# Covering a methionine-rich patch on an SCP2 domain

Methionine is an awkward thing to grip. Its side chain is greasy and flexible, with little to offer a hydrogen bond. Our site, on an SCP2 domain-containing protein from *Phaeocystis antarctica*, displays several methionines beside a phenylalanine and a few polar residues. A binder has to fit this pliable surface without stranding polar groups against it.

The target sequence: MSVATFESIQVALSADSKLGTKVGGSLQFVLTGGQGGDSTWVVDCKQAKVSRGAGKADCTVTLSEENFLALASGKLQGMQAFMAGKMKVKGNMMLAQKFGALAGPGAPKSKL

The starting design, a 77-residue minibinder that meets the site with two helices: SSVREEFRRFEEAFYSMREFLRDLRRRIRDEDEDLRDFYRMMKREFRREFRRRYRYFRRRGIDVDEIEREFMRFMRQ

This is the structural model for those sequences.
């Protein structure tokens, strides 16, 4: 389920080089509560590369897989998740918020 | 967890976002319209979510007067 979302992120980064440069850094997503246990993904926006597994990143975003999928589908808004404590951000908060605004559902693509 | 614990998590997130928005505002230059639009969007979402959670906690008997004063002070800046 989350694999398809990260594949979509990879496609988006590959299709629009400005998306990656506008975010300008790397994010590690730690997804908890999945059926196979926790999973970790690195989205390197500068290199436009999505990788499964732990790695070096400018910020780490931790949330349940359920909440991640809800964010990706637009059922949960980023500010809502953050203010409810459903999402923890460690490191560069600007990158996390820019990624959510530029790569999330409903993002204004013309601003990328 | 109790409503009071939920409120403490909300307070932590509120002050963290307030500081993020203050930092973001300081980074905006006159010519950077994209960053300014991002800031305005973030403030709008912050206000909307604050009001939702403010009402939620007030209905449950939490004293929200101080955080509302801090919110109003921030939004006037």
């Amino acid at each position: 389920m989350s694999v398809a979302t990260f594949e979509s992120i990879q496609v988006a980064l590959s299709a629009d080089s400005k998306l990656g440069t506008k975010v300008g850094g790397s994010l590690q997503f730690v997804l908890t509560g999945g059926q196979g246990g926790d999973s970790t993904w690195v989205v390197d926006c500068k290199q436009a590369k999505v990788s499964r597994g732990a790695g070096k990143a400018d910020c780490t975003v931790t949330l349940s897989e359920e909440n991640f999928l809800a964010l990706a589908s637009g059922k949960l808004q980023g500010m809502q998740a953050f203010m409810a404590g459903k999402m923890k951000v460690k490191g560069n908060m600007m990158l996390a918020q820019k990624f959510g605004a530029l790569a999330g559902p409903g993002a204004p693509k013309s601003k990328l | 967890s109790s409503v009071r614990e939920e409120f403490r998590r909300f307070e932590e997130a509120f002050y963290s976002m307030r500081e993020f928005l203050r930092d973001l505002r300081r980074r905006i230059r006159d010519e950077d319209e994209d960053l300014r639009d991002f800031y305005r969007m973030m403030k709008r979402e912050f206000r909307r979510e604050f009001r939702r959670r403010y009402r939620y906690f007030r209905r449950r008997g939490i004293d929200v007067d101080e955080i509302e004063r801090e919110f109003m002070r921030f939004m006037r800046q």

All structures and outcomes here come from computation, not measurement. Each step alters the working design, the best so far, and is compared with it. Substitutions are always in the binder.

## Around the target's Phe82 and Met83

Step 1 combines p.Ala13Asn, p.Met42Tyr and p.Phe46Asp. Ala13 sits against target Phe82 and Met83, Met42 against Gln97, and Phe46 against Met79 and Met83. With these in place, predicted binding is far weaker than for the working design. The variant cannot be placed reliably on the target. Bringing an amide and a carboxylate to greasy surfaces is plausibly costly, though no single substitution can be blamed.

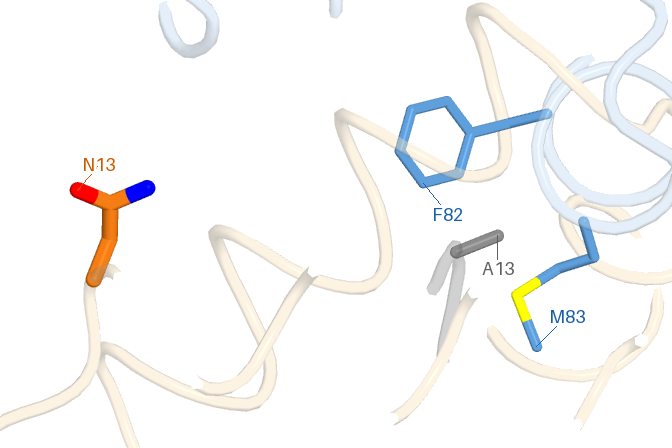
p.Ala13Asn near target Phe82 and Met83, laid onto the earlier pose, with the old side chain gray, the new one orange and target residues blue. Here and below, any dashes link polar atoms that lie close in one sampled model; the text goes by what most predictions agree on, which may be fewer bonds.

Step 2 is p.Ser16Arg, on the first helix, where serine touches only target Phe82. The model says this strengthens the interface. Arginine keeps Phe82, reaches Val89 and Met93, and hydrogen-bonds to the backbone of Val89. Its length probably lets it cover nonpolar surface while delivering a donor to the target's strand. The substitution joins the working design.

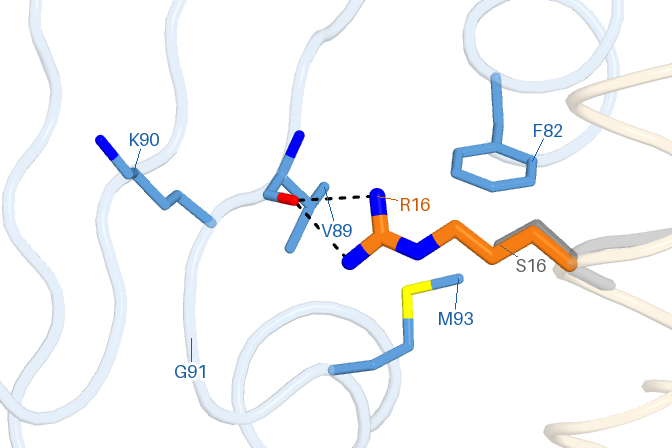
p.Ser16Arg with target Phe82, Val89, Lys90, Gly91 and Met93.

## Across both helices

Step 3 brings p.Leu24His, p.Met42Leu and p.Arg53Ile. Leu24 rests on target Met94, Met42 on Gln97, and Arg53 on Met83 and Ala84. Applied to this binder, the trio yields a far looser predicted complex. No dependable pose emerges, so the cause stays open, though polar histidine may suit Met94 less well than leucine does.

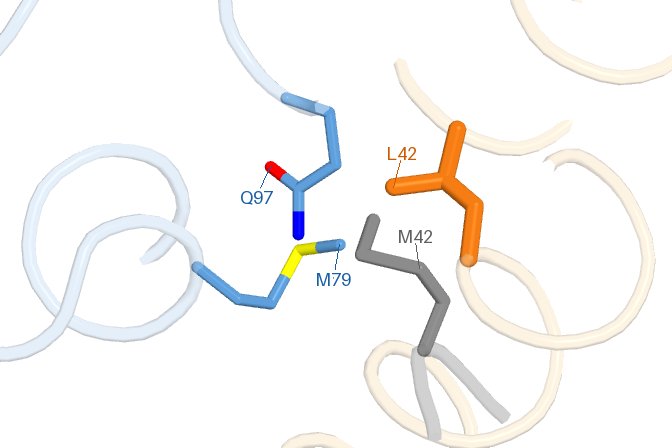
p.Met42Leu with target Met79 and Gln97.

Step 4 makes p.Phe38Leu, p.Glu45Ala and p.Phe46His, all on the second helix. Phe38 spans target Gln97, Lys98 and Ala101, while Glu45 meets Met79 and Phe46 meets Met79 and Met83. Basically, the set pushes predicted binding sharply downward. Ala45 and His46 keep their partners, and binder Met17 picks up Met83, but Leu38 retains only Gln97. Lost coverage there and a more polar ring at 46 could both contribute.

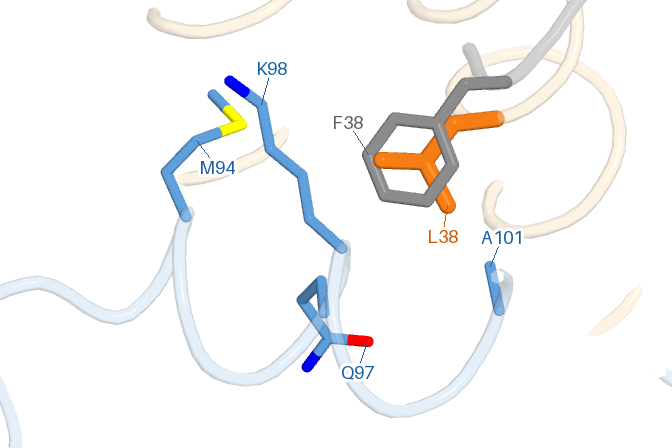
p.Phe38Leu with target Met94, Gln97, Lys98 and Ala101.

## Facing the target's Met93 and Met94

Step 5 is p.Phe20Tyr, which adds a hydroxyl to a ring lying against target Met93, Met94 and Gln97. The variant's predicted affinity probably sinks far below that of the working design. Tyrosine keeps only Met93, and the binder shifts. New contacts form along the second helix, but Ala13 leaves Phe82, and Arg16 loses both Met93 and its bond to Val89. The likely lesson is that phenylalanine fits too closely to accept even a small polar addition.

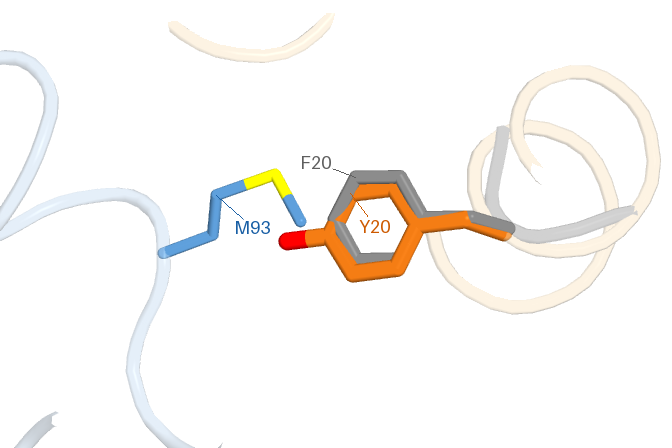
p.Phe20Tyr beside target Met93, with the old binder laid onto the new pose.

Step 6 tries p.Phe20Ile, p.Phe46Ala and p.Arg53Met. These replace the ring on target Met93, Met94 and Gln97, the ring on Met79 and Met83, and the arginine on Met83 and Ala84. With all three in place, computed binding is much weaker, and no trustworthy pose is found. Aromatic faces pair well with methionine, so removing two may leave too little to hold the site.

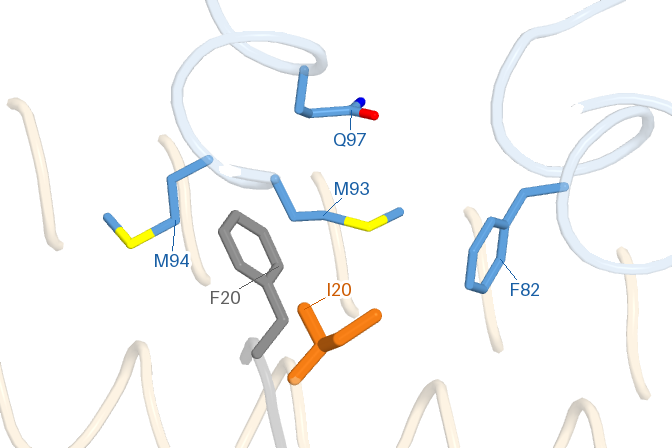
p.Phe20Ile with target Phe82, Met93, Met94 and Gln97.

Step 7 groups p.Phe10Met, p.Phe20Trp and p.Leu24Ile. Phe10 touches target Met83, Phe20 lies on Met93, Met94 and Gln97, and Leu24 meets Met94. The model says the interface weakens greatly. Met10 keeps its partner, but Trp20 holds only Met93 and Ile24 has no lasting contact. Binder Leu35 reaches Met94, while Arg16 loses Met93 and Phe38 loses Ala101. The reshaped pair at 20 and 24 may fit poorly despite staying hydrophobic.

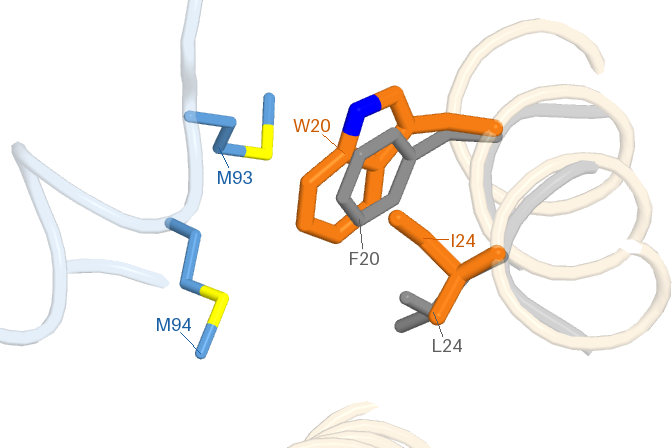
p.Phe20Trp and p.Leu24Ile near target Met93 and Met94, with the old binder laid onto the new pose.

## The rim at the target's Gln80

Step 8 is p.Arg52Gln, at a second-helix residue that only grazes target Gln80. Applied here, it yields a binder predicted to be about equivalent to the working design. Gln52 makes no persistent contact, and binder Met42 gains Met79. Position 52 seems too peripheral to matter much, and arginine stays.

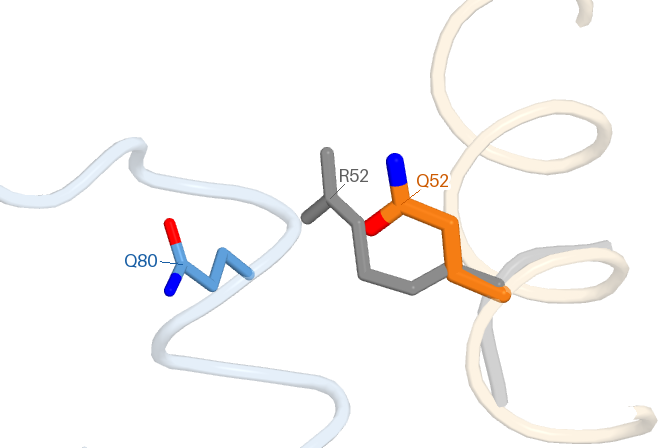
p.Arg52Gln near target Gln80.

## The Val89 strand and neighboring helices

Step 9 joins p.Arg16Gln, p.Phe20Val and p.Glu49Lys. Arg16 covers target Phe82, Val89 and Met93 and bonds to the Val89 backbone. Phe20 meets Met93, Met94 and Gln97, and Glu49 lies along Met79, Gln80 and Met83. Basically, these push predicted binding far downward, leaving no credible pose. Shrinking Phe20 is a natural suspect, given step 5, but the charge reversal and the change at 16 are not tested separately.

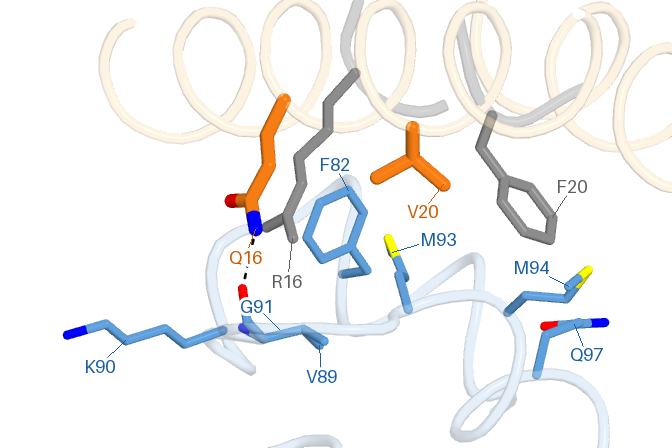
p.Arg16Gln and p.Phe20Val with target Phe82, Val89, Met93, Met94 and Gln97.

Step 10 takes p.Arg16Gln with p.Met42Ile and p.Arg53Gln. Arg16 supplies the bond to target Val89, Met42 touches Gln97, and Arg53 covers Met83 and Ala84. This variant's predicted affinity probably rises above that of the working design.

Gln16 preserves the backbone bond and contact with Phe82 and Met93, so a positive charge appears unnecessary there. Ile42 and Gln53 keep their predecessors' partners. Binder Met17 gains Met93 and Phe38 gains Met94, although Phe46 loses Met79. Better seating around Met93 and Met94 may explain the gain, but the credit belongs to the group. All three substitutions are carried forward.

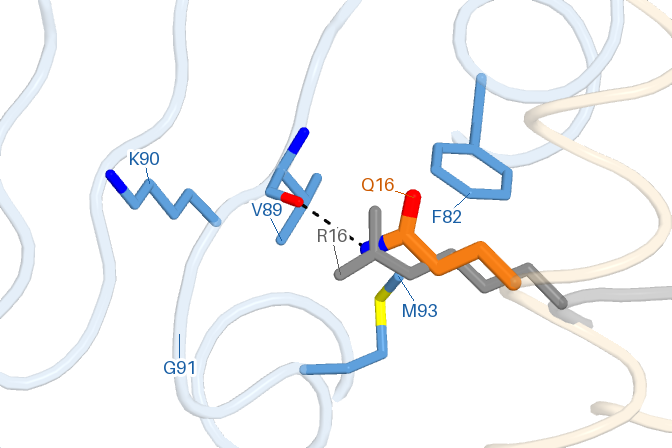
p.Arg16Gln with target Phe82, Val89, Lys90, Gly91 and Met93.

Step 11 introduces p.Gln16Trp, p.Leu35Trp and p.Ile42Thr. Gln16 bonds to target Val89 and touches Phe82 and Met93, Leu35 brushes Met94, and Ile42 rests on Gln97. With these in place, modelled binding is far weaker. Trp16 keeps the nonpolar contacts but drops the bond, and Thr42 only skims Met79 and Gln97. Trp35 settles on Met94 and binder Glu45 bonds to Gln97, while Phe20 loses Gln97. Extra bulk apparently cannot make up for these losses.

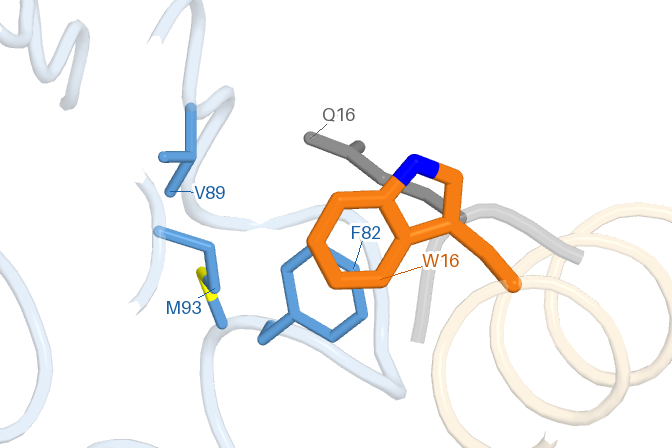
p.Gln16Trp with target Phe82, Val89 and Met93.

## Along the target's Met83 helix

Step 12 applies p.Phe10Tyr, p.Glu49Arg and p.Gln53Tyr. All three original residues touch target Met83, with Glu49 also meeting Met79 and Gln80, and Gln53 also meeting Ala84. The model says the interface weakens sharply. Tyr10 keeps Met83, Arg49 loses it, and Tyr53 adds a hydrogen bond to the Gln80 backbone. These modest changes do not explain so large a drop, though reversing a charge in an arginine-rich helix might contribute.

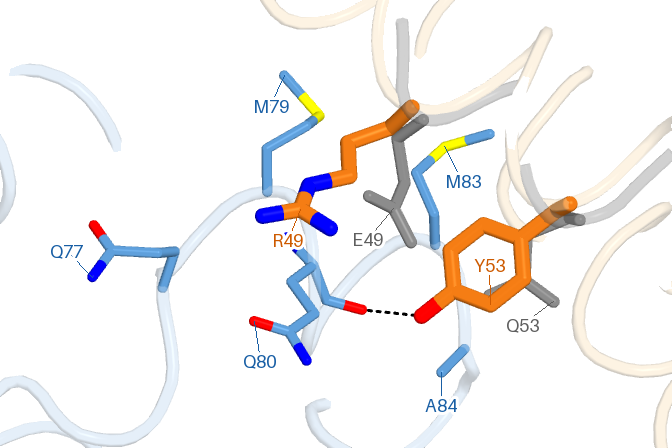
p.Glu49Arg and p.Gln53Tyr with target Gln77, Met79, Gln80, Met83 and Ala84.

## From the target's Val89 to Gln97

Step 13 is p.Gln16Lys, replacing the side chain that touches target Phe82 and Met93 and bonds to Val89. On its own, it yields a looser predicted binder. Lysine merely brushes Phe82 and forms no backbone bond. Binder Met17 loses Met93, while Met41 gains Ala101. Arginine and glutamine both end in flat donor groups, so tip geometry probably matters more here than charge.

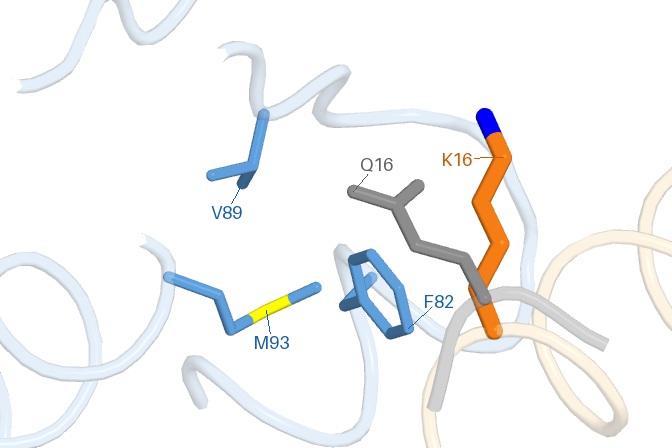
p.Gln16Lys with target Phe82, Val89 and Met93.

Step 14 combines p.Phe20Trp, p.Ile42Thr and p.Phe46Trp. Phe20 lies on target Met93, Met94 and Gln97, Ile42 on Gln97, and Phe46 on Met83. Basically, the combination pushes predicted binding downward. Trp46 adds Met79, and both Thr42 and binder Glu45 hydrogen-bond to Gln97. However, Trp20 loses Gln97, Met17 loses Met93 and Leu24 loses Met94. The larger ring at 20 may be crowding its neighbors off the methionines.

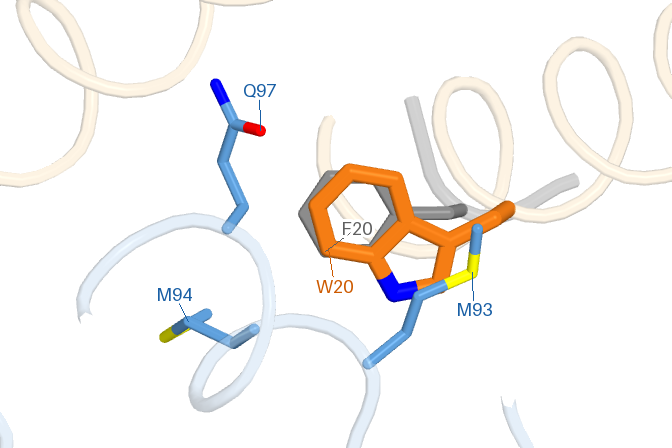
p.Phe20Trp with target Met93, Met94 and Gln97.

## Around the target's Met79 and Met83

Step 15 makes p.Glu45Asp, p.Arg52Lys and p.Gln53Tyr. Glu45 touches target Met79, Arg52 has no stable partner, and Gln53 meets Met83 and Ala84. The variant's predicted affinity probably stays level with the working design, which is retained. Asp45 keeps Met79, binder Phe46 regains it, and Lys52 stays clear of the target. Tyr53 again bonds to the Gln80 backbone, with no net benefit. Its tolerance here points suspicion in step 12 toward Tyr10 or Arg49.

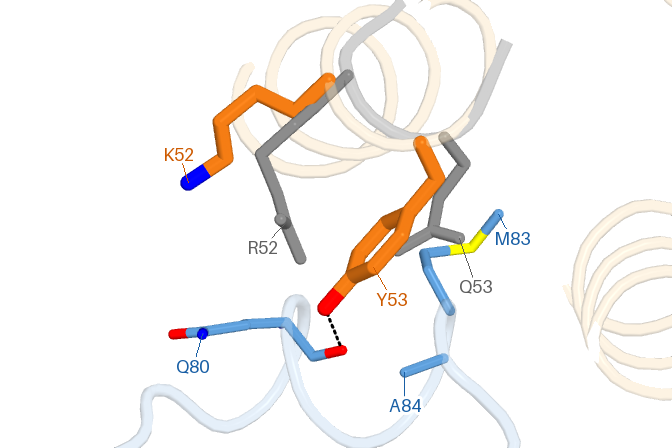
p.Gln53Tyr and p.Arg52Lys with target Gln80, Met83 and Ala84.

Step 16 brings p.Met17Arg, p.Phe38Asp and p.Glu49Ala. Met17 touches target Met79, Phe82 and Met93. Phe38 spans Met94, Gln97, Lys98 and Ala101, and Glu49 meets Met79, Gln80 and Met83. With these in place, predicted binding is weaker. Arg17 keeps its partners and bonds to Gln97, but Asp38 falls out of contact and Ala49 loses Gln80. Binder Phe50 gains Met83 as Phe20 loses Gln97. Giving up the broad ring at 38 is a likely cost, echoing step 4.

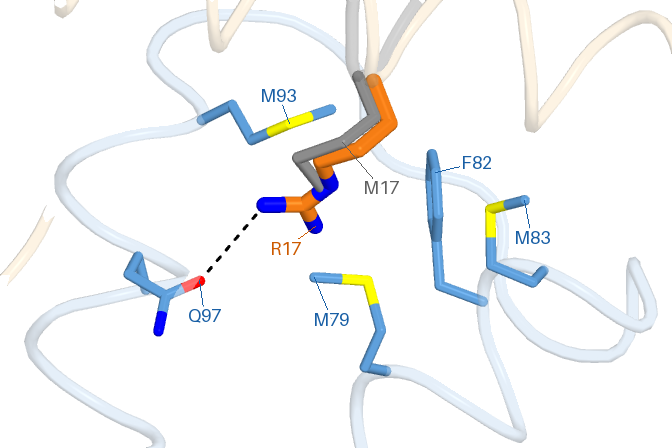
p.Met17Arg with target Met79, Phe82, Met83, Met93 and Gln97.

Step 17 is p.Phe10Met, where the ring touches target Met83. The model says the interface holds at about the same strength. Methionine keeps that contact, suggesting that this position does not need an aromatic and that step 7 suffered mainly from its other substitutions. Phe10 stays.

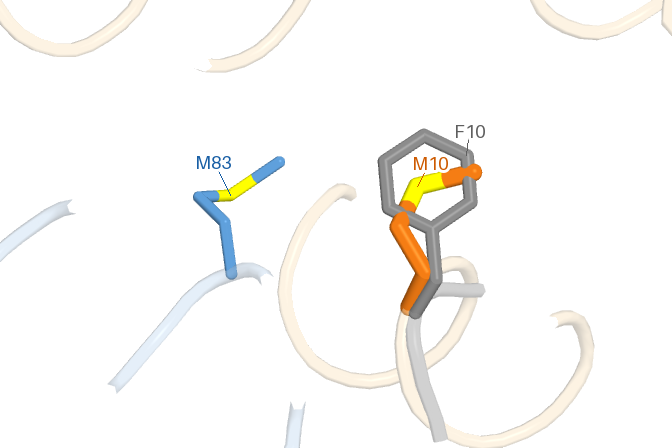
p.Phe10Met beside target Met83.

## What this target wants

The best design comes from step 10 and differs from the start by p.Ser16Gln, p.Met42Ile and p.Arg53Gln. It is predicted to bind far better than the starting design, with a confidently modelled interface.

Its sequence: SSVREEFRRFEEAFYQMREFLRDLRRRIRDEDEDLRDFYRMIKREFRREFRRQYRYFRRRGIDVDEIEREFMRFMRQ

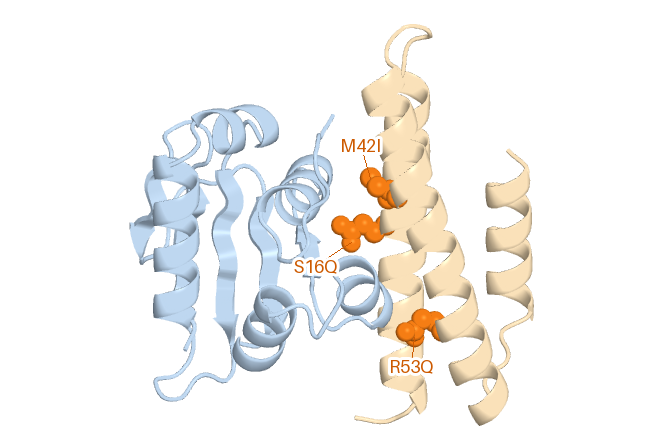
The final complex, with the target pale blue, the binder pale orange and side chains that differ from the start as orange spheres.

The predictions favor a hydrophobic center with one well-placed polar anchor. Binder Phe20 lies across target Met93, Met94 and Gln97, and every variant replacing it fares worse. Phe38 and Phe46 also look worth keeping, as do Ala13, Met17 and Leu24, although these were changed only in combinations. At position 16, the model favors glutamine or arginine, which cover Phe82 and Met93 while bonding to the Val89 backbone.

Around that center, the favored design has Ile42 on target Gln97, Glu49 along Met79, Gln80 and Met83, and a salt bridge from Glu12 to target Lys88. Positions 10, 45, 52 and 53 accept some variation.

The predictions argue against resizing Phe20 or adding a hydroxyl to it, and against lysine at 16. More tentatively, they disfavor polar replacements for the other central rings and a positive charge at 49. In these models, extra hydrogen bonds do not rescue a design that gives up its fit against the methionines.